Student: The target is ENT26_16975, a putative regulatory protein from Chloroflexota, and the site is a largely hydrophobic surface of strands, helices and loops. The binder is a nanobody.

Target sequence: MNVALVHVGFGNVVALNRLLAIVAPESAPVRRLMRHAAERELTIDATCGHKTKAVLVLDTGAIVLSALSPETIANRVRNPRDARAEREPRSETEDL

Starting nanobody: QVQLVESGGGLVQAGGTLKLSCAASGSTSGIDVMAWYRQAPGKQRELVASILNSKYTLYADSVKGRFTISKDNAENTLYLRMNSLKPEDTAVYYCKAIQYTPSEVIHYWGQGTQVTVSS

Here is the predicted structure of the unmutated complex.
């Protein structure tokens, strides 16, 4: 079975089949969710110290904090950067 | 303390429409995330669609543009409207909820409803 991954910044990835939501942290319901997850040690911090811009909710109830915006992550989910690399691996050597 | 009951499955011809319901009952406070999963015979269960706070939705690529997830908070009922059904959509559909309580995160599953799409 093949599991697709989505990159969430700083070399971190999340398995796409585990992802239930991608939201901004500013609304009161999302801030409450973040507090509850932190109180139960269910927070995975992938920001590397940068400002949290997105909260990813996993099917386990854990959350992942990312410094990428929800729109950036959602675009990576919809349009994986492999369309041009349909068999051209050297195109990814652009040091990203 | 939460029960999820799915309904609305059945037999439909390809191209048809069904609407699944998942009624949540019991101590439903703190249910922020709900989702539909499906499992075809011989396959692993897969996410179909999810919704957070009745607003933020995600869909599997195989159903985008054809299926719509929604939740009625007044009735504590999750819906899946399925349009343009294909034989590949044949599966048992399960409702899932995640409840965040002050002490724990609790996962609930329904018993499932069968959807069969004939060609």
């Amino acid at each position: 079975m093949n599991v697709a991954l989505v990159h969430v910044g700083f070399g971190n990835v999340v398995a796409l089949n585990r992802l239930l939501a991608i939201v901004a942290p500013e609304s009161a319901p999302v801030r409450r969710l973040m507090r509850h997850a932190a109180e139960r040690e269910l927070t995975i911090d992938a920001t590397c110290g940068h400002k949290t811009k997105a909260v990813l909710v996993l099917d386990t109830g854990a959350i992942v904090l990312s410094a990428l915006s929800p729109e950036t992550i959602a675009n990576r989910v919809r349009n994986p950067r492999d369309a041009r690399a349909e068999r051209e691996p050297r195109s990814e050597t652009e040091d990203l | 303390q939460v029960q999820l009951v799915e309904s609305g499955g059945g037999l439909v011809q390809a191209g048809g429409t069904l609407k699944l319901s998942c009624a949540a009952s019991g101590s439903t406070s703190g249910i922020d995330v709900m989702a539909w999963y499906r499992q075809a015979p011989g396959k692993q269960r897969e996410l179909v669609a999810s919704i957070l706070n009745s607003k933020y939705t995600l869909y599997a690529d195989s159903v985008k543009g054809r299926f719509t997830i929604s939740k009625d908070n007044a009735e504590n009922t999750l819906y899946l409207r399925m349009n343009s059904l294909k034989p590949e959509d044949t599966a048992v559909y399960y409702c899932k909820a995640i409840q965040y309580t002050p002490s724990e995160v609790i996962h609930y599953w329904g018993q499932g409803t069968q959807v069969t799409v004939s060609s």

How do they fit together?

Tutor: All the structures and outcomes here are computed predictions about the interface, not measurements. Numbering runs sequentially along each chain, without an antibody scheme.

The binder's Val33, Leu47, Ser50 and Leu58 gather around target Leu20, with Ser50 hydrogen-bonding to its backbone. CDR3 meets the target's turn from Asp59 to Gly61 and reaches the helix carrying Leu33 and Arg40. Each step makes one or more swaps in the current lead, the best binder design so far.

Student: The first swap is His107→Leu in CDR3. The histidine rests against target Thr60 and hydrogen-bonds to its backbone. What's the likely effect?

Tutor: A large predicted gain in binding, so this becomes the current lead. Leucine keeps the Thr60 contact without the hydrogen bond. Elsewhere, binder Ser103 gains a backbone hydrogen bond to target Arg40. Leucine may be cheaper to bury here than histidine, whose hydrogen bond might not repay the cost of shedding water.

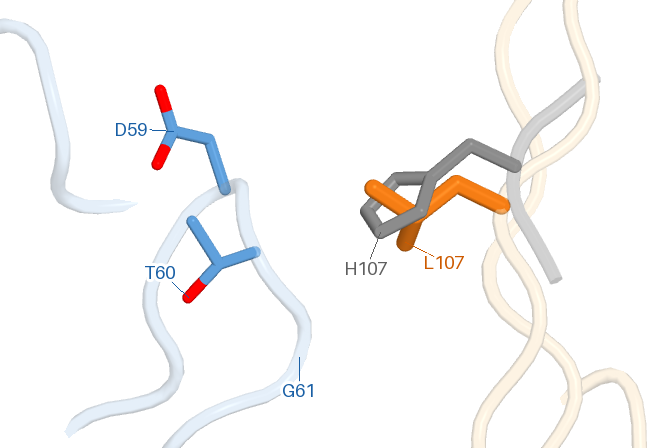
His107→Leu beside target Asp59, Thr60 and Gly61, with the old side chain gray, the new one orange and target residues blue. Each close-up shows one of several predicted models, with close polar atoms joined by dashes; the text counts only contacts that most of the models share.

Student: In CDR2, Leu58 lies across target Leu19, Leu20 and Ala21. Can you tell me whether Leu58→Val improves or worsens binding?

Tutor: It worsens predicted binding, so leucine stays. Valine reaches only target Leu20. It is still hydrophobic, but probably too short to span this patch.

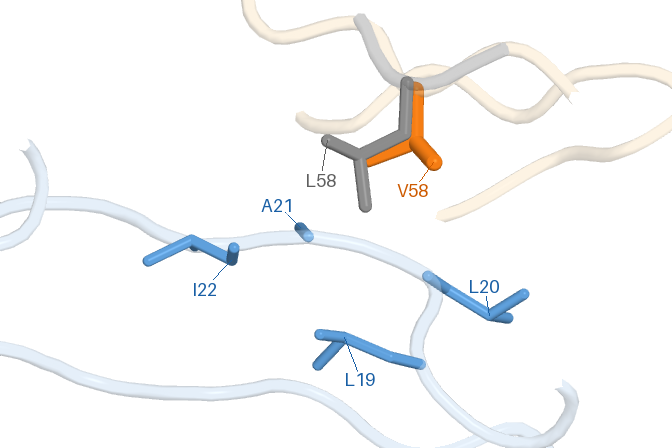
Leu58→Val with target Leu19, Leu20, Ala21 and Ile22.

Student: In the current lead, Pro102 of CDR3 sits against target His36. Does Pro102→Gly disrupt the association?

Tutor: Yes, the modelled association is weaker. Glycine makes a backbone hydrogen bond to target Arg40 but gives up the His36 contact. Losing proline's ring may also leave the loop too flexible.

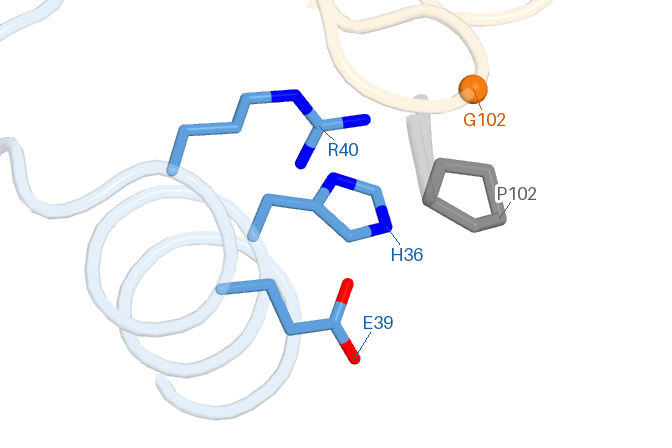
Pro102→Gly near target His36, Glu39 and Arg40.

Student: Tyr100, also in CDR3, contacts target Leu33, His36 and Gly61, and hydrogen-bonds to the Gly61 backbone. Is the Tyr100→Phe variant a stronger binder?

Tutor: No, it's predicted to be weaker. Phenylalanine touches the same residues but has no hydroxyl to bond with Gly61. That suggests the hydroxyl helps anchor the ring.

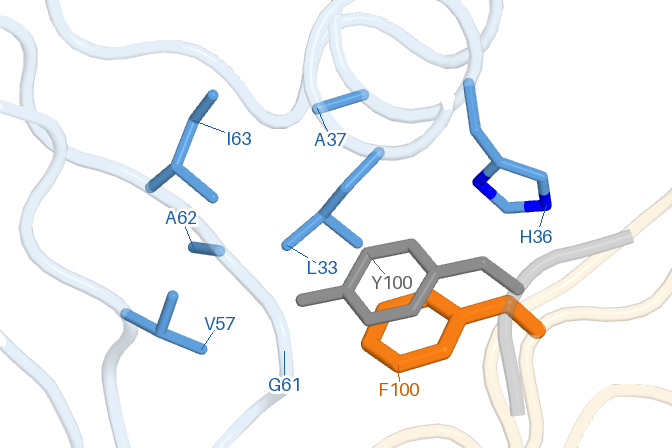
Tyr100→Phe among target Leu33, His36, Val57 and Gly61.

Student: Back to binder Pro102 and its contact with target His36. Does Pro102→Leu leave affinity intact?

Tutor: No, computed affinity drops. Leucine still touches His36, so that contact alone seems insufficient. Since glycine also fares worse, proline's restraint on the loop is a plausible explanation.

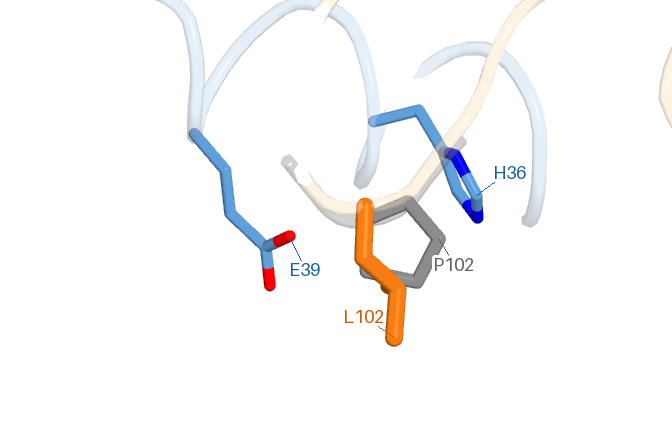
Pro102→Leu beside target His36 and Glu39.

Student: Its neighbour Thr101 only grazes target His36. What's the likely effect of Thr101→Lys?

Tutor: Likely no real change in predicted binding, and the swap isn't kept. Lysine also just brushes His36, so its length and charge seem to find little use.

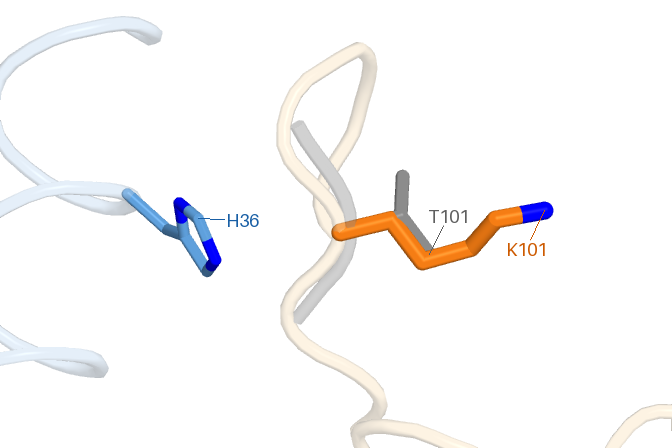
Thr101→Lys next to target His36.

Student: Glu104 in CDR3 makes only marginal contact with target Arg40. Does Glu104→Asp improve or worsen binding?

Tutor: It improves predicted binding, and Asp104 joins Leu107 in the current lead. Aspartate keeps the negative charge on a shorter side chain, but its contact with Arg40 is also marginal at this step, so the contacts don't explain the gain.

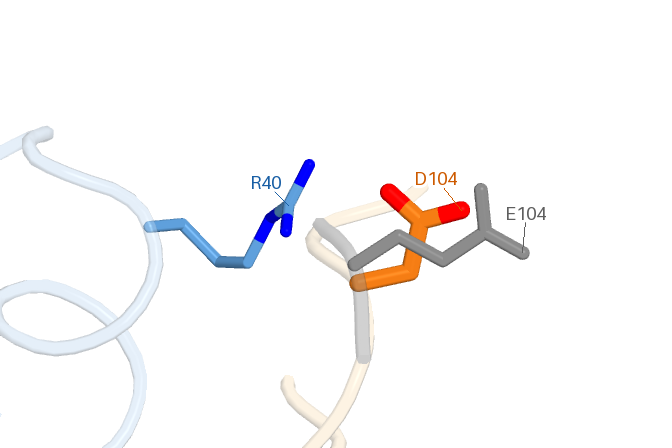
Glu104→Asp next to target Arg40.

Student: Next is Leu52→Thr + Tyr100→Met. Leu52 in CDR2 touches target Ala21, while Tyr100 meets target Leu33 and His36 and bonds to Gly61. Does the pair disrupt the association?

Tutor: Yes, the prediction is far worse. No reliable binding arrangement emerges, so there are no new contacts to describe. Threonine offers less hydrophobic surface, and methionine lacks tyrosine's ring and hydroxyl. Either could hurt, but this step can't separate them.

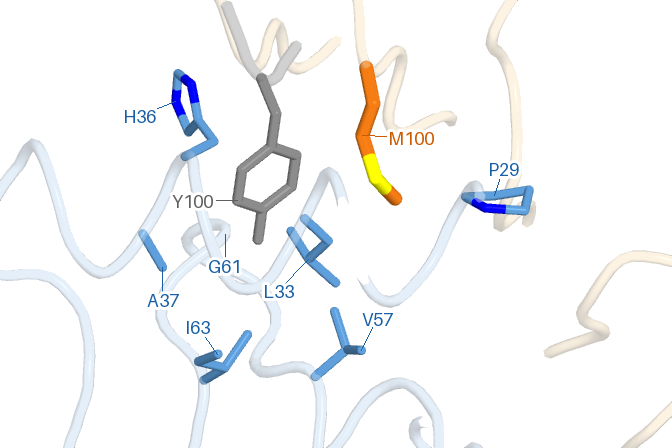
Tyr100→Met with target Leu33, His36, Val57 and Gly61.

Student: Tyr56 in CDR2 leans on target Val23. Is the Tyr56→Trp variant a stronger binder?

Tutor: No, it's expected to bind about as well, and tyrosine stays. Tryptophan covers target Ala21, Ile22 and Val23 and hydrogen-bonds to the Ile22 backbone. However, binder Leu58 loses its contact with target Ala21, which may offset those additions.

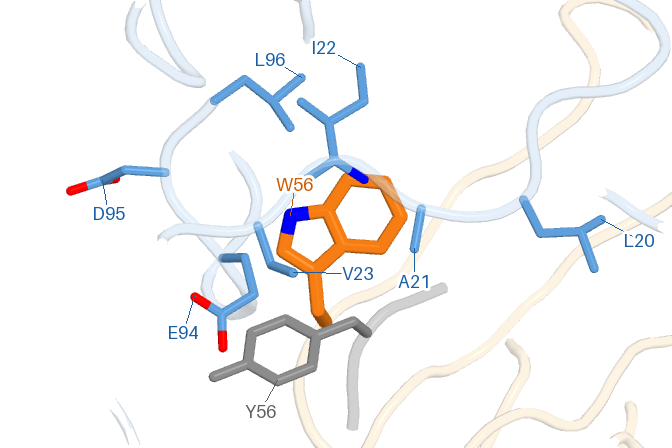
Tyr56→Trp alongside target Leu20, Ala21, Ile22 and Val23.

Student: Binder Leu58 still spans target Leu19, Leu20 and Ala21 in the current lead. Does Leu58→Gly leave affinity intact?

Tutor: No, predicted affinity drops sharply. Glycine makes no lasting contact with the target. Binder Val33 also comes away from target Leu20, and binder Leu52 from target Ala21, so the leucine may support the packing around it too.

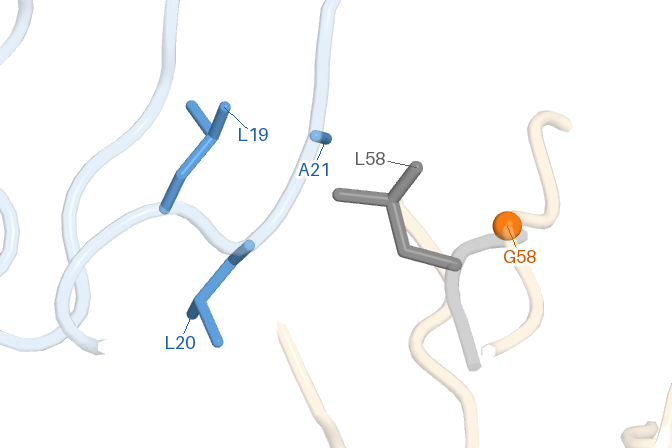
Leu58→Gly with target Leu19, Leu20 and Ala21.

Student: Binder Leu107 rests on target Thr60. What's the likely effect of Leu107→His, now that the binder carries Asp104?

Tutor: A large predicted loss in binding. Histidine touches Thr60 and recovers the hydrogen bond to its backbone. This mirrors the first step and supports the idea that nonpolar packing is worth more here than that bond.

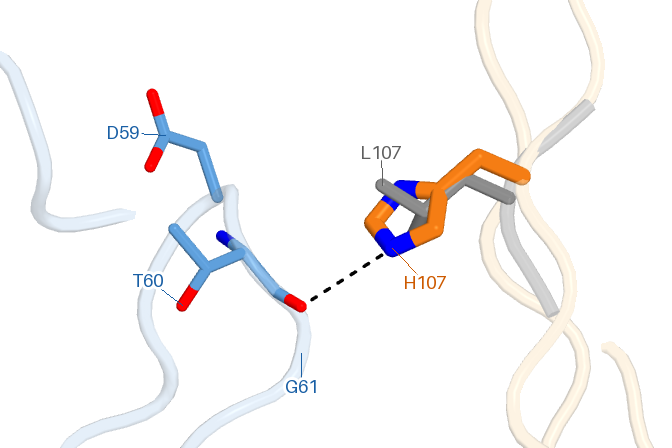
Leu107→His beside target Asp59, Thr60 and Gly61.

Student: Asp32 in CDR1 forms a salt bridge with target Arg32 and touches target Leu33. Can you tell me whether Asp32→Phe improves or worsens binding?

Tutor: It worsens modelled binding. The ring lies against target Arg32, Leu33 and His36, but the salt bridge is gone. Binder Pro102 also loses target His36, and binder Val105 loses target Arg40. The added packing probably can't repay those losses.

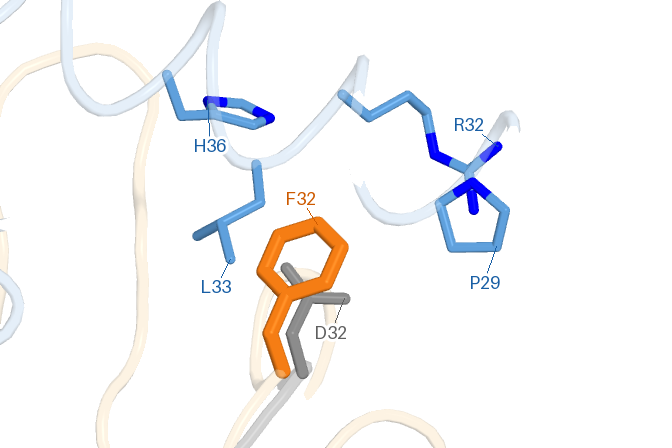
Asp32→Phe near target Pro29, Arg32, Leu33 and His36.

Student: Now Leu58→Asn + Ser103→Glu. Leu58 covers target Leu19 through Ala21, and Ser103 in CDR3 has a backbone hydrogen bond to target Arg40. Do these swaps disrupt the association?

Tutor: Yes, the predicted association is much weaker. Glu103 keeps the backbone bond, while Asn58 trades the hydrophobic packing for a hydrogen bond to the backbone of target Leu19. The valine and glycine results make position 58 the likelier cause, though Glu103 could contribute.

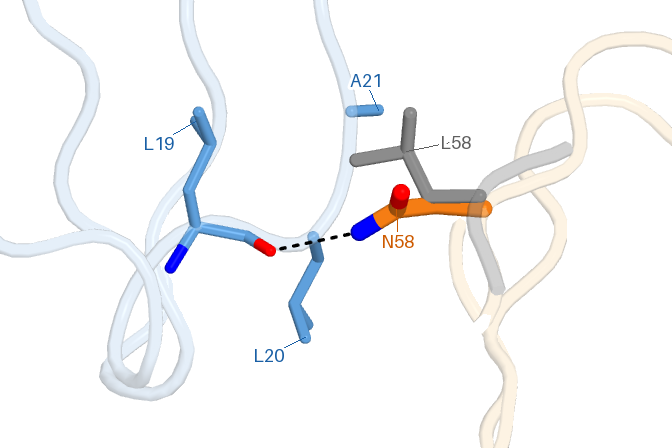
Leu58→Asn with target Leu19, Leu20 and Ala21.

Student: Binder Tyr100 has its ring against target Leu33 and His36 and its hydroxyl bonded to Gly61. Is the Tyr100→Asn variant a stronger binder?

Tutor: No, it's predicted to be far weaker. Asparagine only skims target Leu33, His36 and Arg40, and the Gly61 bond disappears. It seems too short to fill the space, which would explain why it fares worse than phenylalanine.

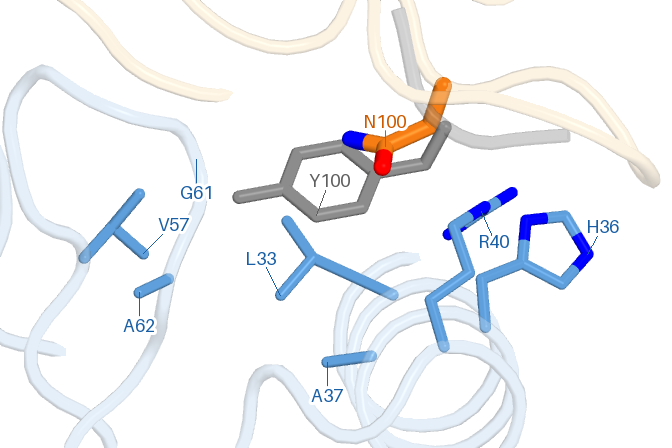
Tyr100→Asn among target Leu33, His36, Arg40 and Gly61.

Student: Tyr100→Phe comes up again, starting from those same tyrosine contacts but with Asp104 in the binder. Does it leave affinity intact?

Tutor: No, computed affinity drops again. The ring still meets target Leu33, His36 and Gly61 without the hydrogen bond. Several nearby contacts shift too, but a loss in both backgrounds points to the hydroxyl.

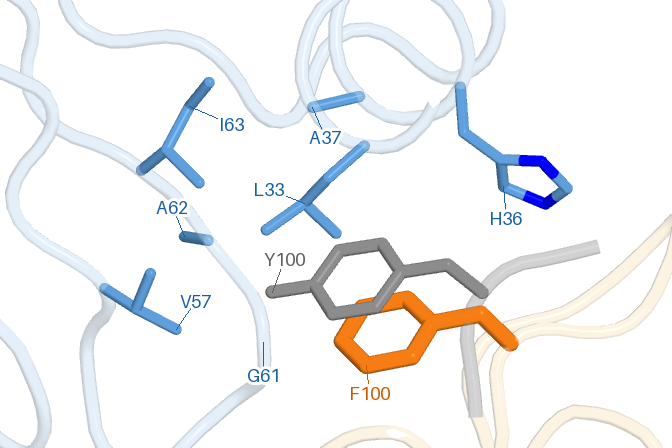
Tyr100→Phe with target Leu33, His36, Ala37 and Gly61.

Student: Asn53 in CDR2 hardly reaches target Pro29 and Val30, and binder Ser103 has its backbone bond to target Arg40. What's the likely effect of Asn53→Phe + Ser103→Gly?

Tutor: A predicted gain in binding, and both swaps enter the current lead. Phe53 settles against target Pro29, Val30 and Leu33, while Gly103 makes its backbone hydrogen bond to target Glu39 instead. The ring plausibly suits that hydrophobic stretch of helix, and glycine may let the loop adjust. Neither swap appears alone, so neither can take the credit.

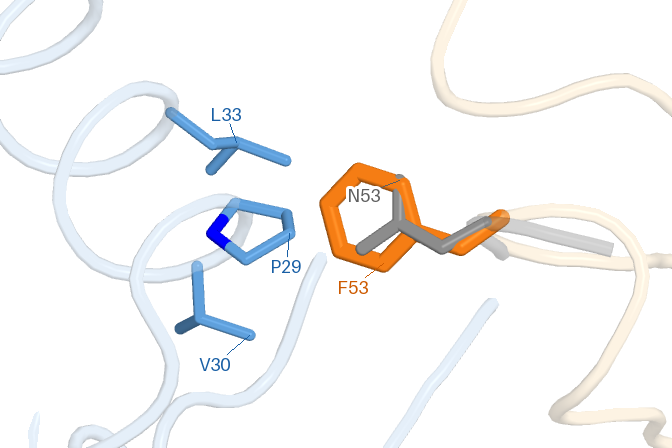
Asn53→Phe beside target Pro29, Val30 and Leu33.

Student: Which design is best overall?

Tutor: The one carrying Asn53→Phe + Ser103→Gly + Glu104→Asp + His107→Leu. It is predicted to bind far better than the starting nanobody, and its interface is modelled with confidence. In this complex, binder Asp104 forms a salt bridge with target Arg40, which isn't seen when that swap first appears.

Final sequence: QVQLVESGGGLVQAGGTLKLSCAASGSTSGIDVMAWYRQAPGKQRELVASILFSKYTLYADSVKGRFTISKDNAENTLYLRMNSLKPEDTAVYYCKAIQYTPGDVILYWGQGTQVTVSS

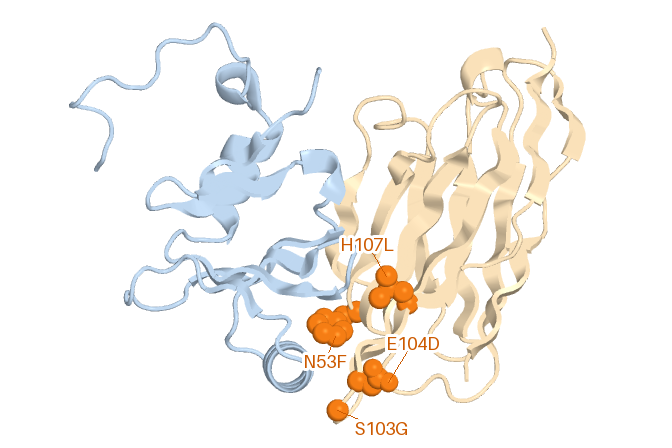
The whole final complex, with the target pale blue, the binder pale orange and the side chains that differ from the start as orange spheres.

Student: So what does this target want from a binder?

Tutor: The predictions favor well-fitted hydrophobic side chains with a few well-placed polar groups. The clearest cases are binder Leu58 spanning target Leu19 through Ala21, binder Leu107 against target Thr60, and binder Tyr100, with its ring on target Leu33 and His36 and its hydroxyl bonded to Gly61.

Along the target's helix, they favor a binder with proline at 102 and aspartates at 32 and 104, near the target's arginines. Phenylalanine at 53 and glycine at 103 are favored as a pair. Binder position 56 tolerates tryptophan and 101 tolerates lysine, with no clear benefit.

They argue against shortening the binder's Leu58, removing the hydroxyl or ring of Tyr100, replacing Pro102 with glycine or leucine, and trading Asp32's charge for bulk. They also disfavor histidine at 107 despite its hydrogen bond, so weigh each new contact against what the swap gives up.